Editing a nanobody against a DUF4160 protein

The target is a DUF4160 domain-containing protein from Alphaproteobacteria.

Target sequence: MMTTVTQIGKIKISVYADDHNPPHFHVASPEAVAIVRIRDVVVIGGDEAHAHVKVAIEWAKRHRERIALVWIEMNG

Starting nanobody sequence: QVQLVESGGGLVQAGGSLRLSCAVSGRIDGEYVLGWFRQAPGKEREFVATISWDSDMSLYADSVKGRFTISRDTAKNMVFLQMNSLKIEDTALYYCAVVVFPDDSSDPGGYSIWYWGQGTQVTVSS

Predicted complex (target, then binder):
Amino acid sequence: MMTTVTQIGKIKISVYADDHNPPHFHVASPEAVAIVRIRDVVVIGGDEAHAHVKVAIEWAKRHRERIALVWIEMNG
Amino acid sequence: QVQLVESGGGLVQAGGSLRLSCAVSGRIDGEYVLGWFRQAPGKEREFVATISWDSDMSLYADSVKGRFTISRDTAKNMVFLQMNSLKIEDTALYYCAVVVFPDDSSDPGGYSIWYWGQGTQVTVSS
């Protein structure tokens, strides 16, 4: 299952249940997807260079605690 | 090494209240998140509530919103669950959990470590 943590226009930041190590979140928009490690907000897969991903990264750096709480909910 | 000790469970009538406590001890290197989970007989463990390490930001399962409140005392390394308006379906073994994200720069892949208490039983009777 998946939970959307936030949506910035067309850009969704989401967390999935039964996810693999390391703990991560997903960025998805009509134009780009990425997988980002929660610990340090580093892109570990997908289109790091895309503007939508960069917007998501800036948001995530400011809201890491919120993403971590949702991750605990989904992966506990 | 992190250790968790829950207390405060017991038998209570429906509509009543209980307050669970969890003492967290040991050295924690890194950021961590605290939470409560529960498991009823014959069911999978389910999320109840979680609270952040630096703020009072919290998240609740829909089934307990408005009735349960998670809180913490950072100075004493304790986390609490105030349970009001208890229902028969709240009957379960309640676990305290700490999830640590180690501050270990030698592991660039990252990981989480889950520590669980032994659980405290809450039984709600009609």
């Amino acid at each position: 299952m998946m939970t959307t943590v936030t949506q910035i226009g067309k850009i969704k930041i989401s967390v999935y249940a039964d996810d693999h190590n390391p703990p991560h979140f997903h960025v998805a928009s009509p134009e780009a997807v990425a997988i980002v490690r929660i610990r340090d907000v580093v892109v570990i897969g997908g289109d790091e260079a895309h503007a939508h991903v960069k917007v998501a990264i800036e948001w995530a750096k400011r809201h890491r605690e919120r993403i971590a709480l949702v991750w605990i909910e989904m992966n506990g | 090494q992190v250790q968790l000790v829950e207390s405060g469970g017991g038998l209570v009538q429906a509509g009543g209240s209980l307050r669970l406590s969890c003492a967290v001890s040991g050295r924690i290197d890194g950021e961590y998140v605290l939470g409560w989970f529960r498991q009823a007989p014959g069911k999978e463990r389910e999320f109840v509530a979680t609270i952040s390490w630096d703020s009072d930001m919290s998240l609740y399962a829909d089934s307990v919103k408005g009735r349960f409140t998670i809180s913490r005392d950072t100075a004493k390394n304790m986390v609490f669950l105030q349970m009001n308006s208890l229902k028969i379906e709240d009957t379960a073994l309640y676990y305290c959990a700490v999830v640590v994200f180690p501050d270990d720069s030698s592991d660039p892949g990252g990981y989480s470590i889950w520590y669980w208490g032994q659980g405290t039983q809450v039984t709600v009777s009609s």

Every structure and outcome here is computed rather than measured, with each effect judged by comparing predicted interfaces.

Problem: The first candidate makes Ser52→Ile and Trp53→Arg in the binder's CDR2 loop (numbering runs sequentially along each chain). Ser52 grazes target Glu65 and Leu69, while Trp53 has no stable contact. Should this bind worse than the parent sequence, meaning the best design so far?

Solution: Yes, it is predicted to bind far worse. No reliable binding arrangement emerges, so contacts cannot show which edit is responsible. Both are dropped.

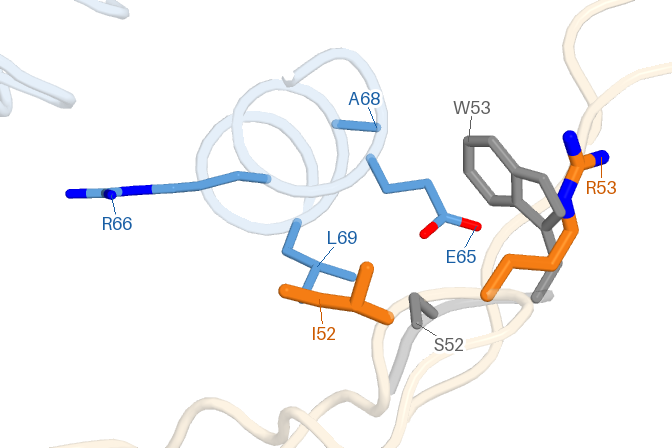
Ser52→Ile and Trp53→Arg overlaid on the parent pose, with old side chains in gray, new ones in orange and target Glu65, Arg66, Ala68 and Leu69 in blue. These views use one predicted model apiece and draw its polar contacts as dashes; the text goes by what most predictions agree on, which may be fewer bonds.

Problem: Ser52→Gly removes that lightly touching serine side chain, and Phe101→Val shrinks a CDR3 residue resting on target Pro23 and Trp71. What's the binding verdict?

Solution: Unfavorable, with much weaker predicted binding, so the parent sequence stays. The nanobody cannot be placed with confidence. Valine may fail to fill the ring's space, or glycine may loosen CDR2.

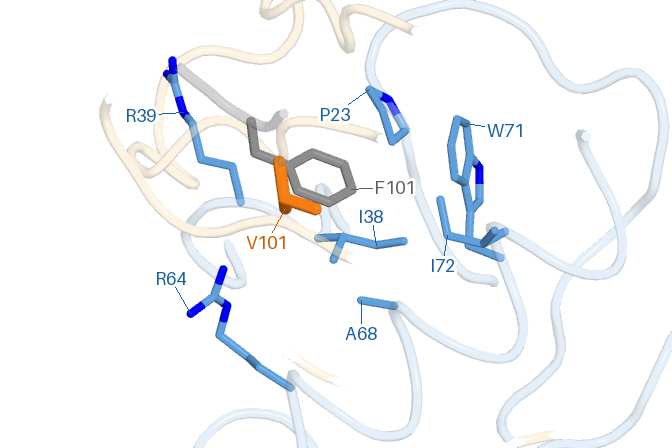
Phe101→Val overlaid on the parent pose, among target residues including Pro23, Ile38, Ala68 and Trp71.

Problem: Binder Val33, in CDR1, lies against target Leu69 and Ile72. If the binder carried Val33→Leu, would binding get stronger?

Solution: No, it is expected to stay about the same, and valine remains. Leucine also reaches target Ala68, and binder Pro102 and Trp116 gain contacts with target Arg39 and Gly76, respectively. This nonpolar patch seems to accept either side chain.

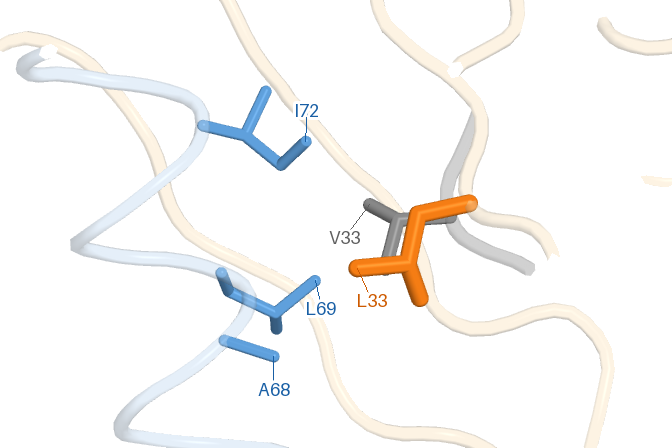
Val33→Leu beside target Ala68, Leu69 and Ile72.

Problem: Asp54→Ser replaces a CDR2 acid sitting near target Glu65, and Ser112→Ala changes a CDR3 residue touching target Trp71. Should this candidate bind worse than the parent sequence?

Solution: No, it is predicted to bind better, and both edits carry forward. Ser54 hydrogen-bonds to target Glu65. Ala112 touches target Pro23 and Trp71 and makes a backbone hydrogen bond to Asn21, while binder Pro102 makes one to target Arg39. Relieving repulsion between two acids and putting a methyl group against nonpolar rings could each help.

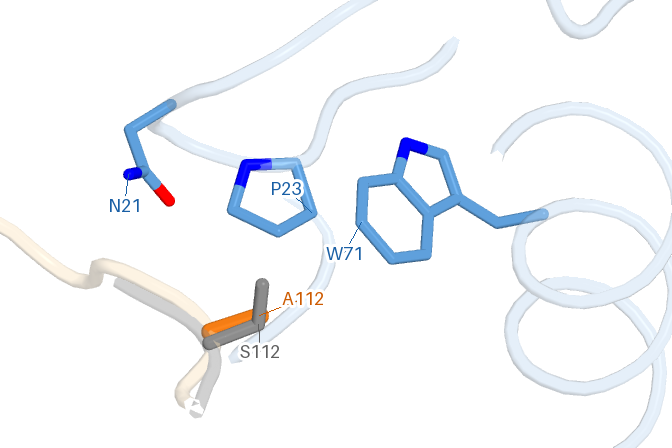
Ser112→Ala beside target Asn21, Pro23 and Trp71.

Problem: In the new parent sequence, Ser52 and Ser55 of CDR2 both hydrogen-bond to target Glu65. What's the verdict on Ser52→Asn with Ser55→His?

Solution: Unfavorable: modelled binding is weaker, and neither edit is kept. Asn52 retains the bond and presses against target Glu65 and Leu69, but His55 makes no lasting contact, and binder Phe37 loses target Ile72. Crowding at 52 or the missing bond at 55 could be the cost.

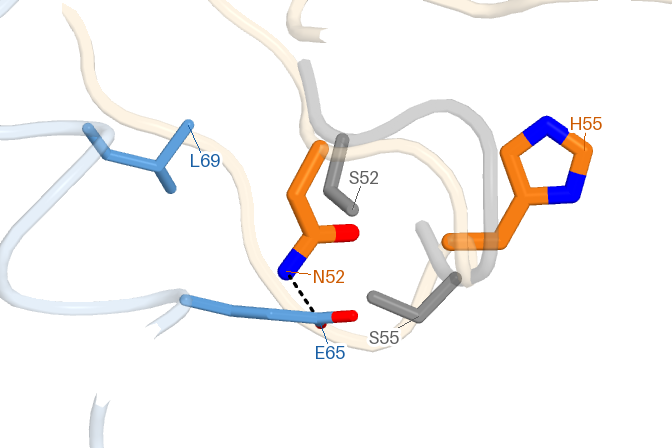
Ser52→Asn and Ser55→His near target Glu65 and Leu69.

Problem: Binder Tyr111, in CDR3, rests on target Asn21. Would Tyr111→Lys strengthen binding?

Solution: Yes, predicted binding gets stronger, and Lys111 joins the parent sequence. It still rests on Asn21, so the contacts do not explain the gain. A positive charge may suit a target loop that includes Asp19, although no salt bridge appears.

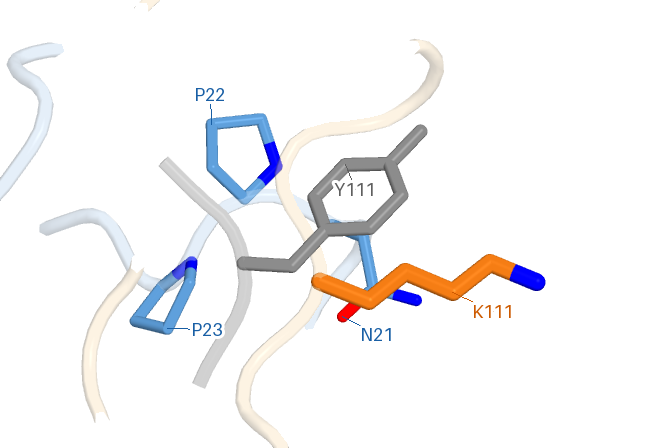
Tyr111→Lys beside target Asn21, Pro22 and Pro23.

Problem: Thr50→Trp enlarges a CDR2 residue touching target Leu69, while Leu59→Gly strips a CDR2 side chain from target Leu69, Val70 and Glu73. Should we expect worse binding?

Solution: Yes, the prediction is far worse, with no dependable model of the complex, and the pair is discarded. Tryptophan may be too large for its site, and glycine cannot cover the target helix as leucine does.

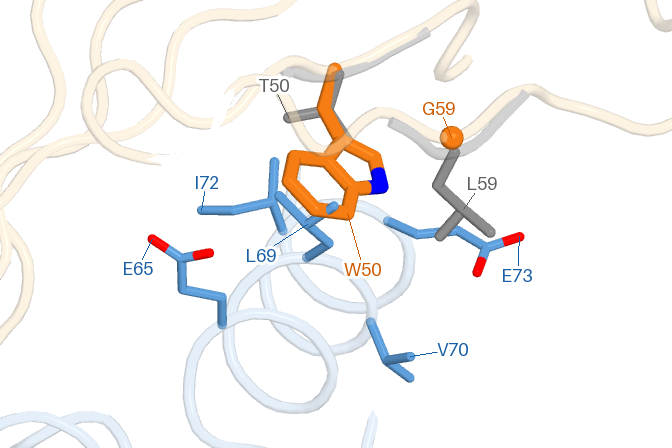
Thr50→Trp and Leu59→Gly overlaid on the parent pose, near target Leu69, Val70, Ile72 and Glu73.

Problem: Val33→Ile enlarges the CDR1 residue on target Leu69 and Ile72. Trp114→Phe trims a CDR3 ring system spanning target Trp71, Ile72, Asn75 and Gly76. What's the binding verdict?

Solution: Indifferent: no real change is computed, and the parent sequence stands. Ile33 adds target Ala68, while Phe114 holds only Trp71 and Gly76. Binder Phe37 loses target Ile72, and binder Ala112 loses target Pro23. Both edits may be mild, or their effects may cancel.

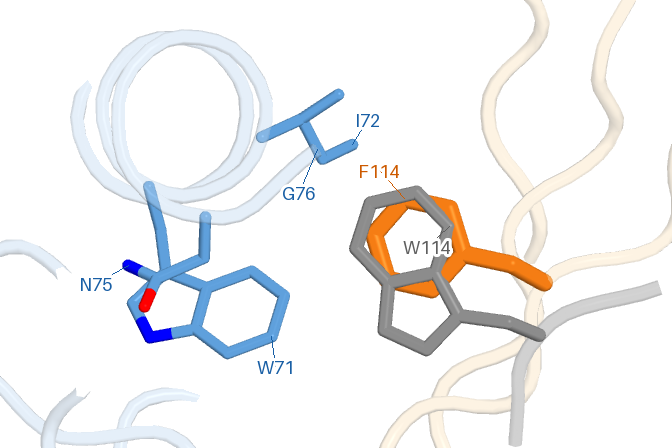
Trp114→Phe beside target Trp71, Ile72, Asn75 and Gly76.

Problem: Met57 in CDR2 lies across target Glu65, Arg66 and Leu69, and Val99 in CDR3 touches target Ile72. With Met57→Ser and Val99→Ile, would binding get stronger?

Solution: No, it is predicted to weaken sharply, so both edits are set aside. The binder's placement becomes uncertain. Serine is probably too short and polar to replace methionine along the helix, though this pair cannot isolate that effect.

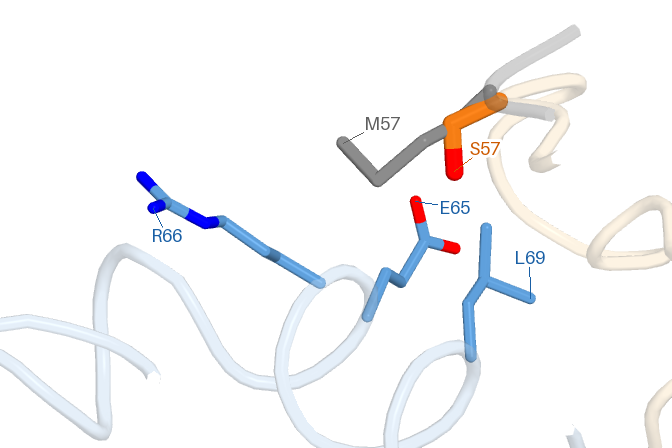
Met57→Ser overlaid on the parent pose, beside target Glu65, Arg66 and Leu69.

Problem: In CDR2, Ser54→Lys replaces a hydrogen-bond partner of target Glu65, and Leu59→Tyr changes the residue covering target Leu69, Val70 and Glu73. Should this candidate bind worse than the parent sequence?

Solution: Yes, it is modelled as worse and is not kept. Tyr59 preserves leucine's contacts and adds a hydrogen bond to target Glu73, but Lys54 only brushes Glu65 despite its opposite charge. Lysine may be too long to engage that acid, or tyrosine may fit less comfortably.

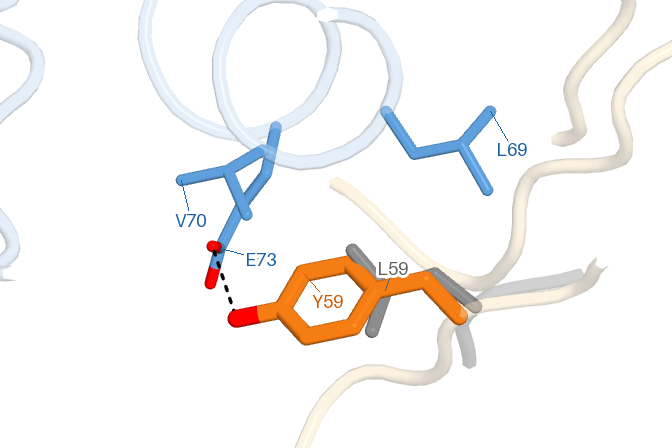
Leu59→Tyr beside target Leu69, Val70 and Glu73.

Problem: In CDR3, Ser105 has no consistent contact, whereas Trp114 covers target Trp71, Ile72, Asn75 and Gly76. What's the verdict on Ser105→Gln with Trp114→Ile?

Solution: Strongly unfavorable: predicted binding is much weaker, and the parent sequence stays. There is no trustworthy complex to inspect. Losing the broad aromatic face at 114 is the likelier cause, since the candidate with phenylalanine there holds up.

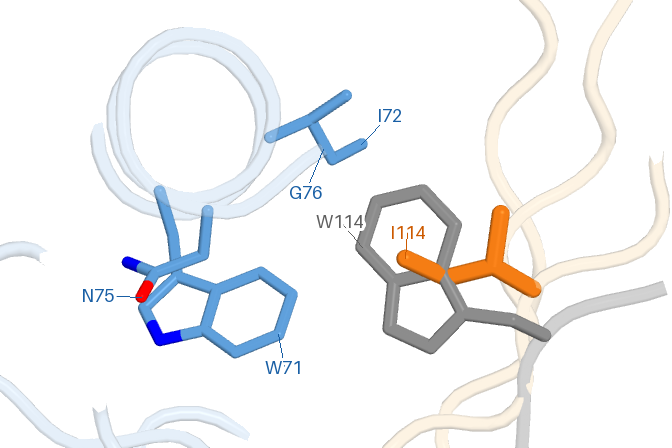
Trp114→Ile with target Trp71, Ile72, Asn75 and Gly76.

Problem: Binder Ser55 hydrogen-bonds to target Glu65. Would Ser55→His on its own make binding stronger?

Solution: No, computed binding stays about the same, and serine remains. His55 has no settled contact, but binder Ser52 now presses on target Glu65, and binder Trp53 touches target Arg64 and hydrogen-bonds to Glu65. These neighbors may compensate. That points toward Asn52 as the trouble in the earlier pairing, although the parent sequence has since changed.

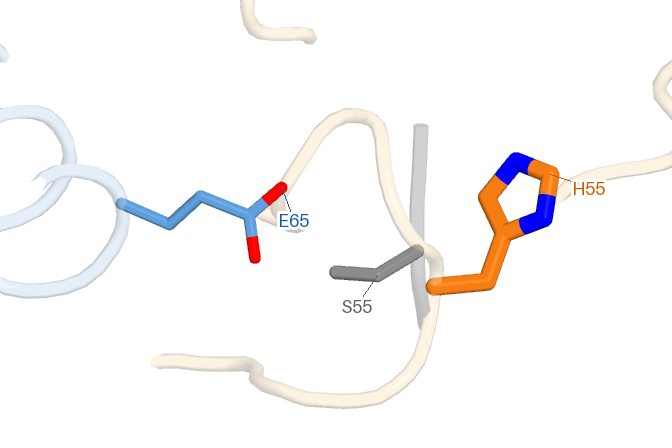
Ser55→His near target Glu65.

Problem: In CDR3, Val99→Ile enlarges the residue on target Ile72, and Lys111→Tyr restores the original residue beside target Asn21. Should this pair bind worse?

Solution: Yes, weaker binding is predicted, and the candidate is dropped. Ile99 still touches Ile72, Tyr111 reaches target Asn21 and Pro22, and binder Ser52 and Trp53 gain contacts. Added contacts do not explain a loss, but undoing the favorable lysine edit plausibly does.

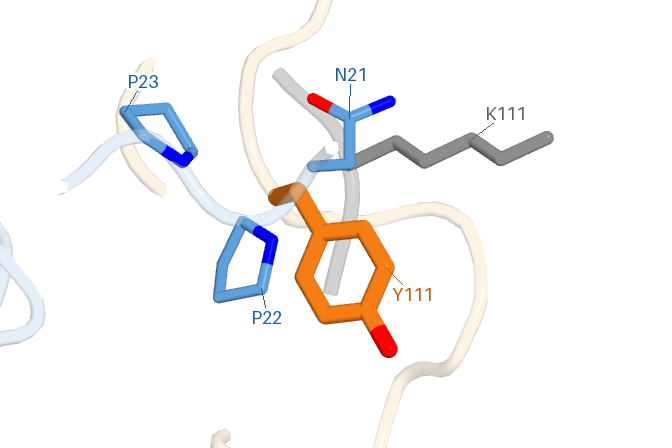
Lys111→Tyr beside target Asn21, Pro22 and Pro23.

Problem: Binder Asp103, in CDR3, only skims target Arg39. What's the binding verdict on Asp103→Pro?

Solution: Indifferent, with no real change predicted, so aspartate stays. Pro103 makes a backbone hydrogen bond to Arg39. The loop seems to tolerate proline's rigidity without depending on an acid here.

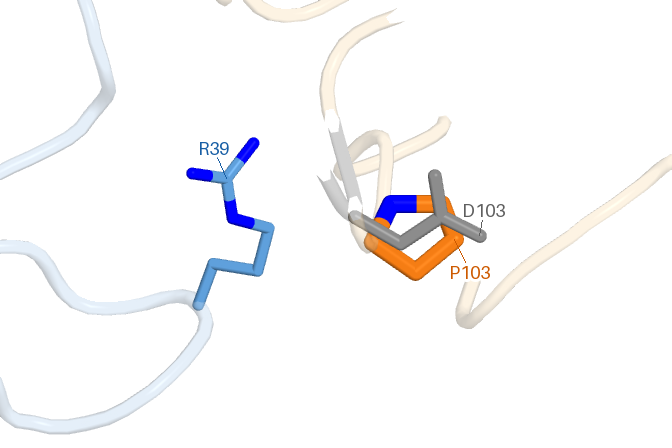
Asp103→Pro near target Arg39.

Problem: Leu59→Asn puts a polar amide where CDR2 meets target Leu69, Val70 and Glu73. Gly109→Ala adds a methyl group where CDR3 grazes target Pro22. Would binding get stronger?

Solution: No, it is expected to become far weaker, and neither edit survives. No convincing bound structure emerges. Asparagine probably suits the nonpolar helix face poorly, though alanine could also restrict a turn that needs glycine.

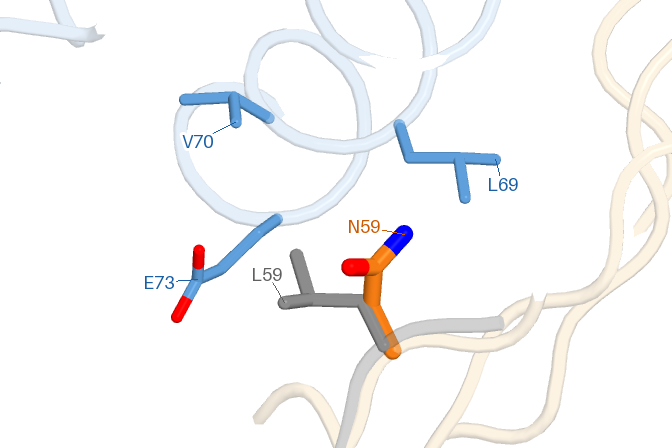
Leu59→Asn overlaid on the parent pose, beside target Leu69, Val70 and Glu73.

Problem: Leu59→Val shortens the same CDR2 side chain on target Leu69, Val70 and Glu73. Trp114→Asp replaces the CDR3 rings on target Trp71, Ile72, Asn75 and Gly76. Should this bind worse than the parent sequence?

Solution: Yes, far worse in the prediction, and both edits are rejected. The binding geometry is unresolved. A small, charged aspartate seems a poor partner for target Trp71 and Ile72, and valine's shorter reach may add to the loss.

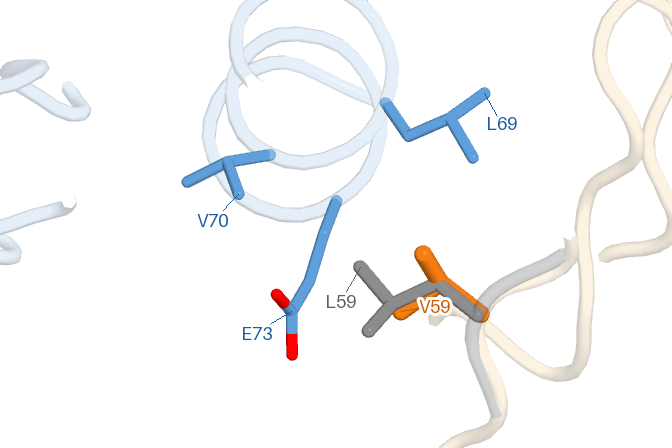
Leu59→Val overlaid on the parent pose, beside target Leu69, Val70 and Glu73.

Problem: Binder Val33 sits on target Leu69 and Ile72, while Ser58 in CDR2 hardly reaches Leu69. What's the verdict on Val33→Leu with Ser58→His?

Solution: Indifferent: modelled binding is about the same, and the parent sequence is retained. Leu33 again adds target Ala68, His58 remains at the fringe, and binder Phe101 trades target Ile72 for Trp71. Simply reaching Ala68 appears insufficient to help.

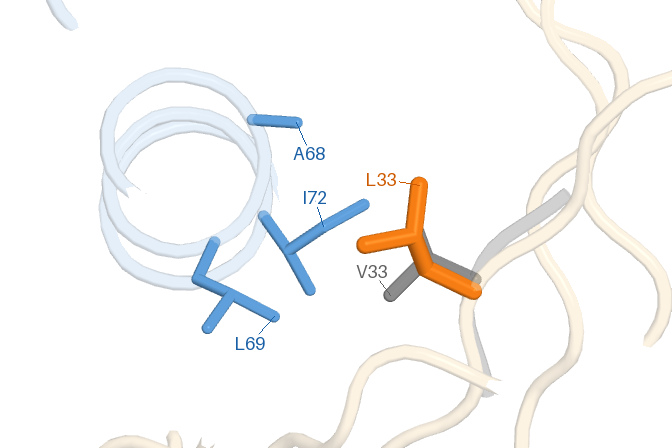
Val33→Leu against target Ala68, Leu69 and Ile72.

Problem: Binder Asp56, in CDR2, has no persistent contact with the target. Would Asp56→Gly strengthen binding?

Solution: No, predicted binding is about the same, so the edit is left out. Gly56 has no stable partner either. Removing a negative charge probably matters little when it does not engage the target.

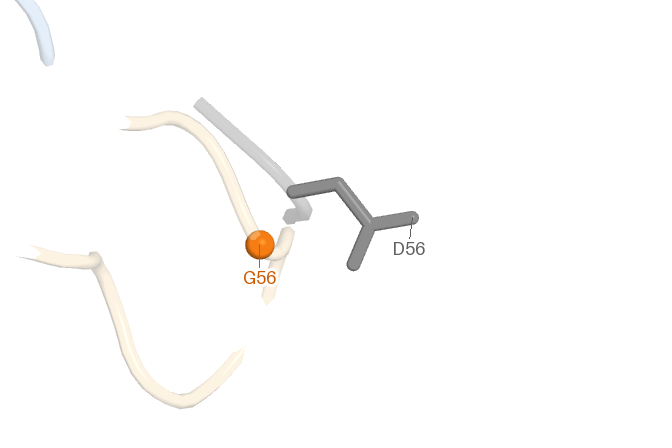
Asp56→Gly, with no target residue close enough to draw.

Problem: Val33→Phe puts an aromatic ring where CDR1 meets target Leu69 and Ile72, and Val99→Ile enlarges a CDR3 residue that also touches Ile72. Should this candidate bind worse than the parent sequence?

Solution: No, it is predicted to bind far better, and both edits are kept. Phe33 covers target Ala68, Leu69 and Ile72, while Ile99 stays on Ile72. Binder Thr50 gains that same isoleucine as binder Phe37 loses it, and binder Phe101 gains target Trp71. Leucine and isoleucine at 33 reach the same residues with no net gain, so the ring may fill the space more completely. Neither edit is tested alone, however, and the credit belongs to the pair.

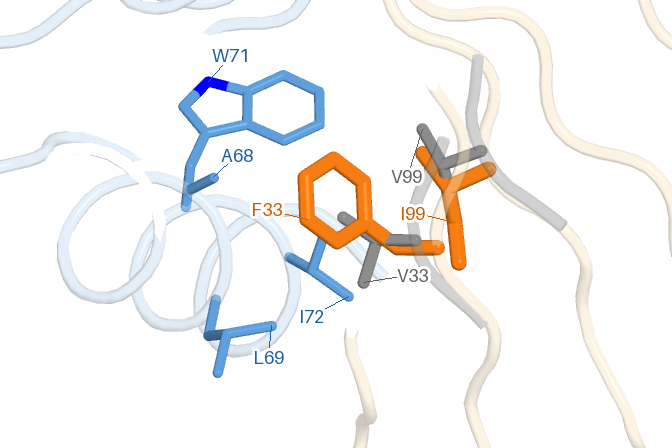
Val33→Phe and Val99→Ile beside target Ala68, Leu69, Trp71 and Ile72.

That candidate is the best overall. It carries Val33→Phe, Asp54→Ser, Val99→Ile, Tyr111→Lys and Ser112→Ala, and it is predicted to bind far better than the starting nanobody, with a confidently modelled interface.

Final sequence: QVQLVESGGGLVQAGGSLRLSCAVSGRIDGEYFLGWFRQAPGKEREFVATISWSSDMSLYADSVKGRFTISRDTAKNMVFLQMNSLKIEDTALYYCAVIVFPDDSSDPGGKAIWYWGQGTQVTVSS

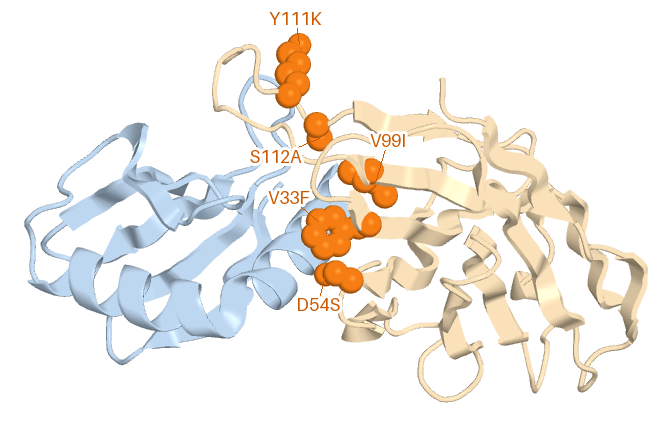
The final complex, with the target in pale blue, the binder in pale orange and the side chains that differ from the start as orange spheres.

The predictions favor a binder that covers the target's helical stretch from Ala68 to Ile72 with well-fitted nonpolar side chains. Binder Phe33 and Ile99 together give the largest gain, supported by Thr50, Met57 and Leu59. Around target Trp71, the favored design has aromatic residues at binder positions 101 and 114 and a small alanine at 112.

At the polar edges, the predictions favor small, neutral hydrogen-bond donors at binder positions 52 and 54, facing target Glu65, while position 55 is more forgiving. Lysine is preferred over tyrosine at binder position 111, which ends up against target His20. Binder Glu31 forms a salt bridge with target Arg64 in both the starting and final designs, though no edit tests its value.

The predictions argue against an acid or a long lysine at binder position 54, bulkier residues at 50 or 52, short or polar replacements at 57 and 59, and loss of the rings at 101 and 114. Each of these warnings rests on paired edits, so the blame on any single position is an inference.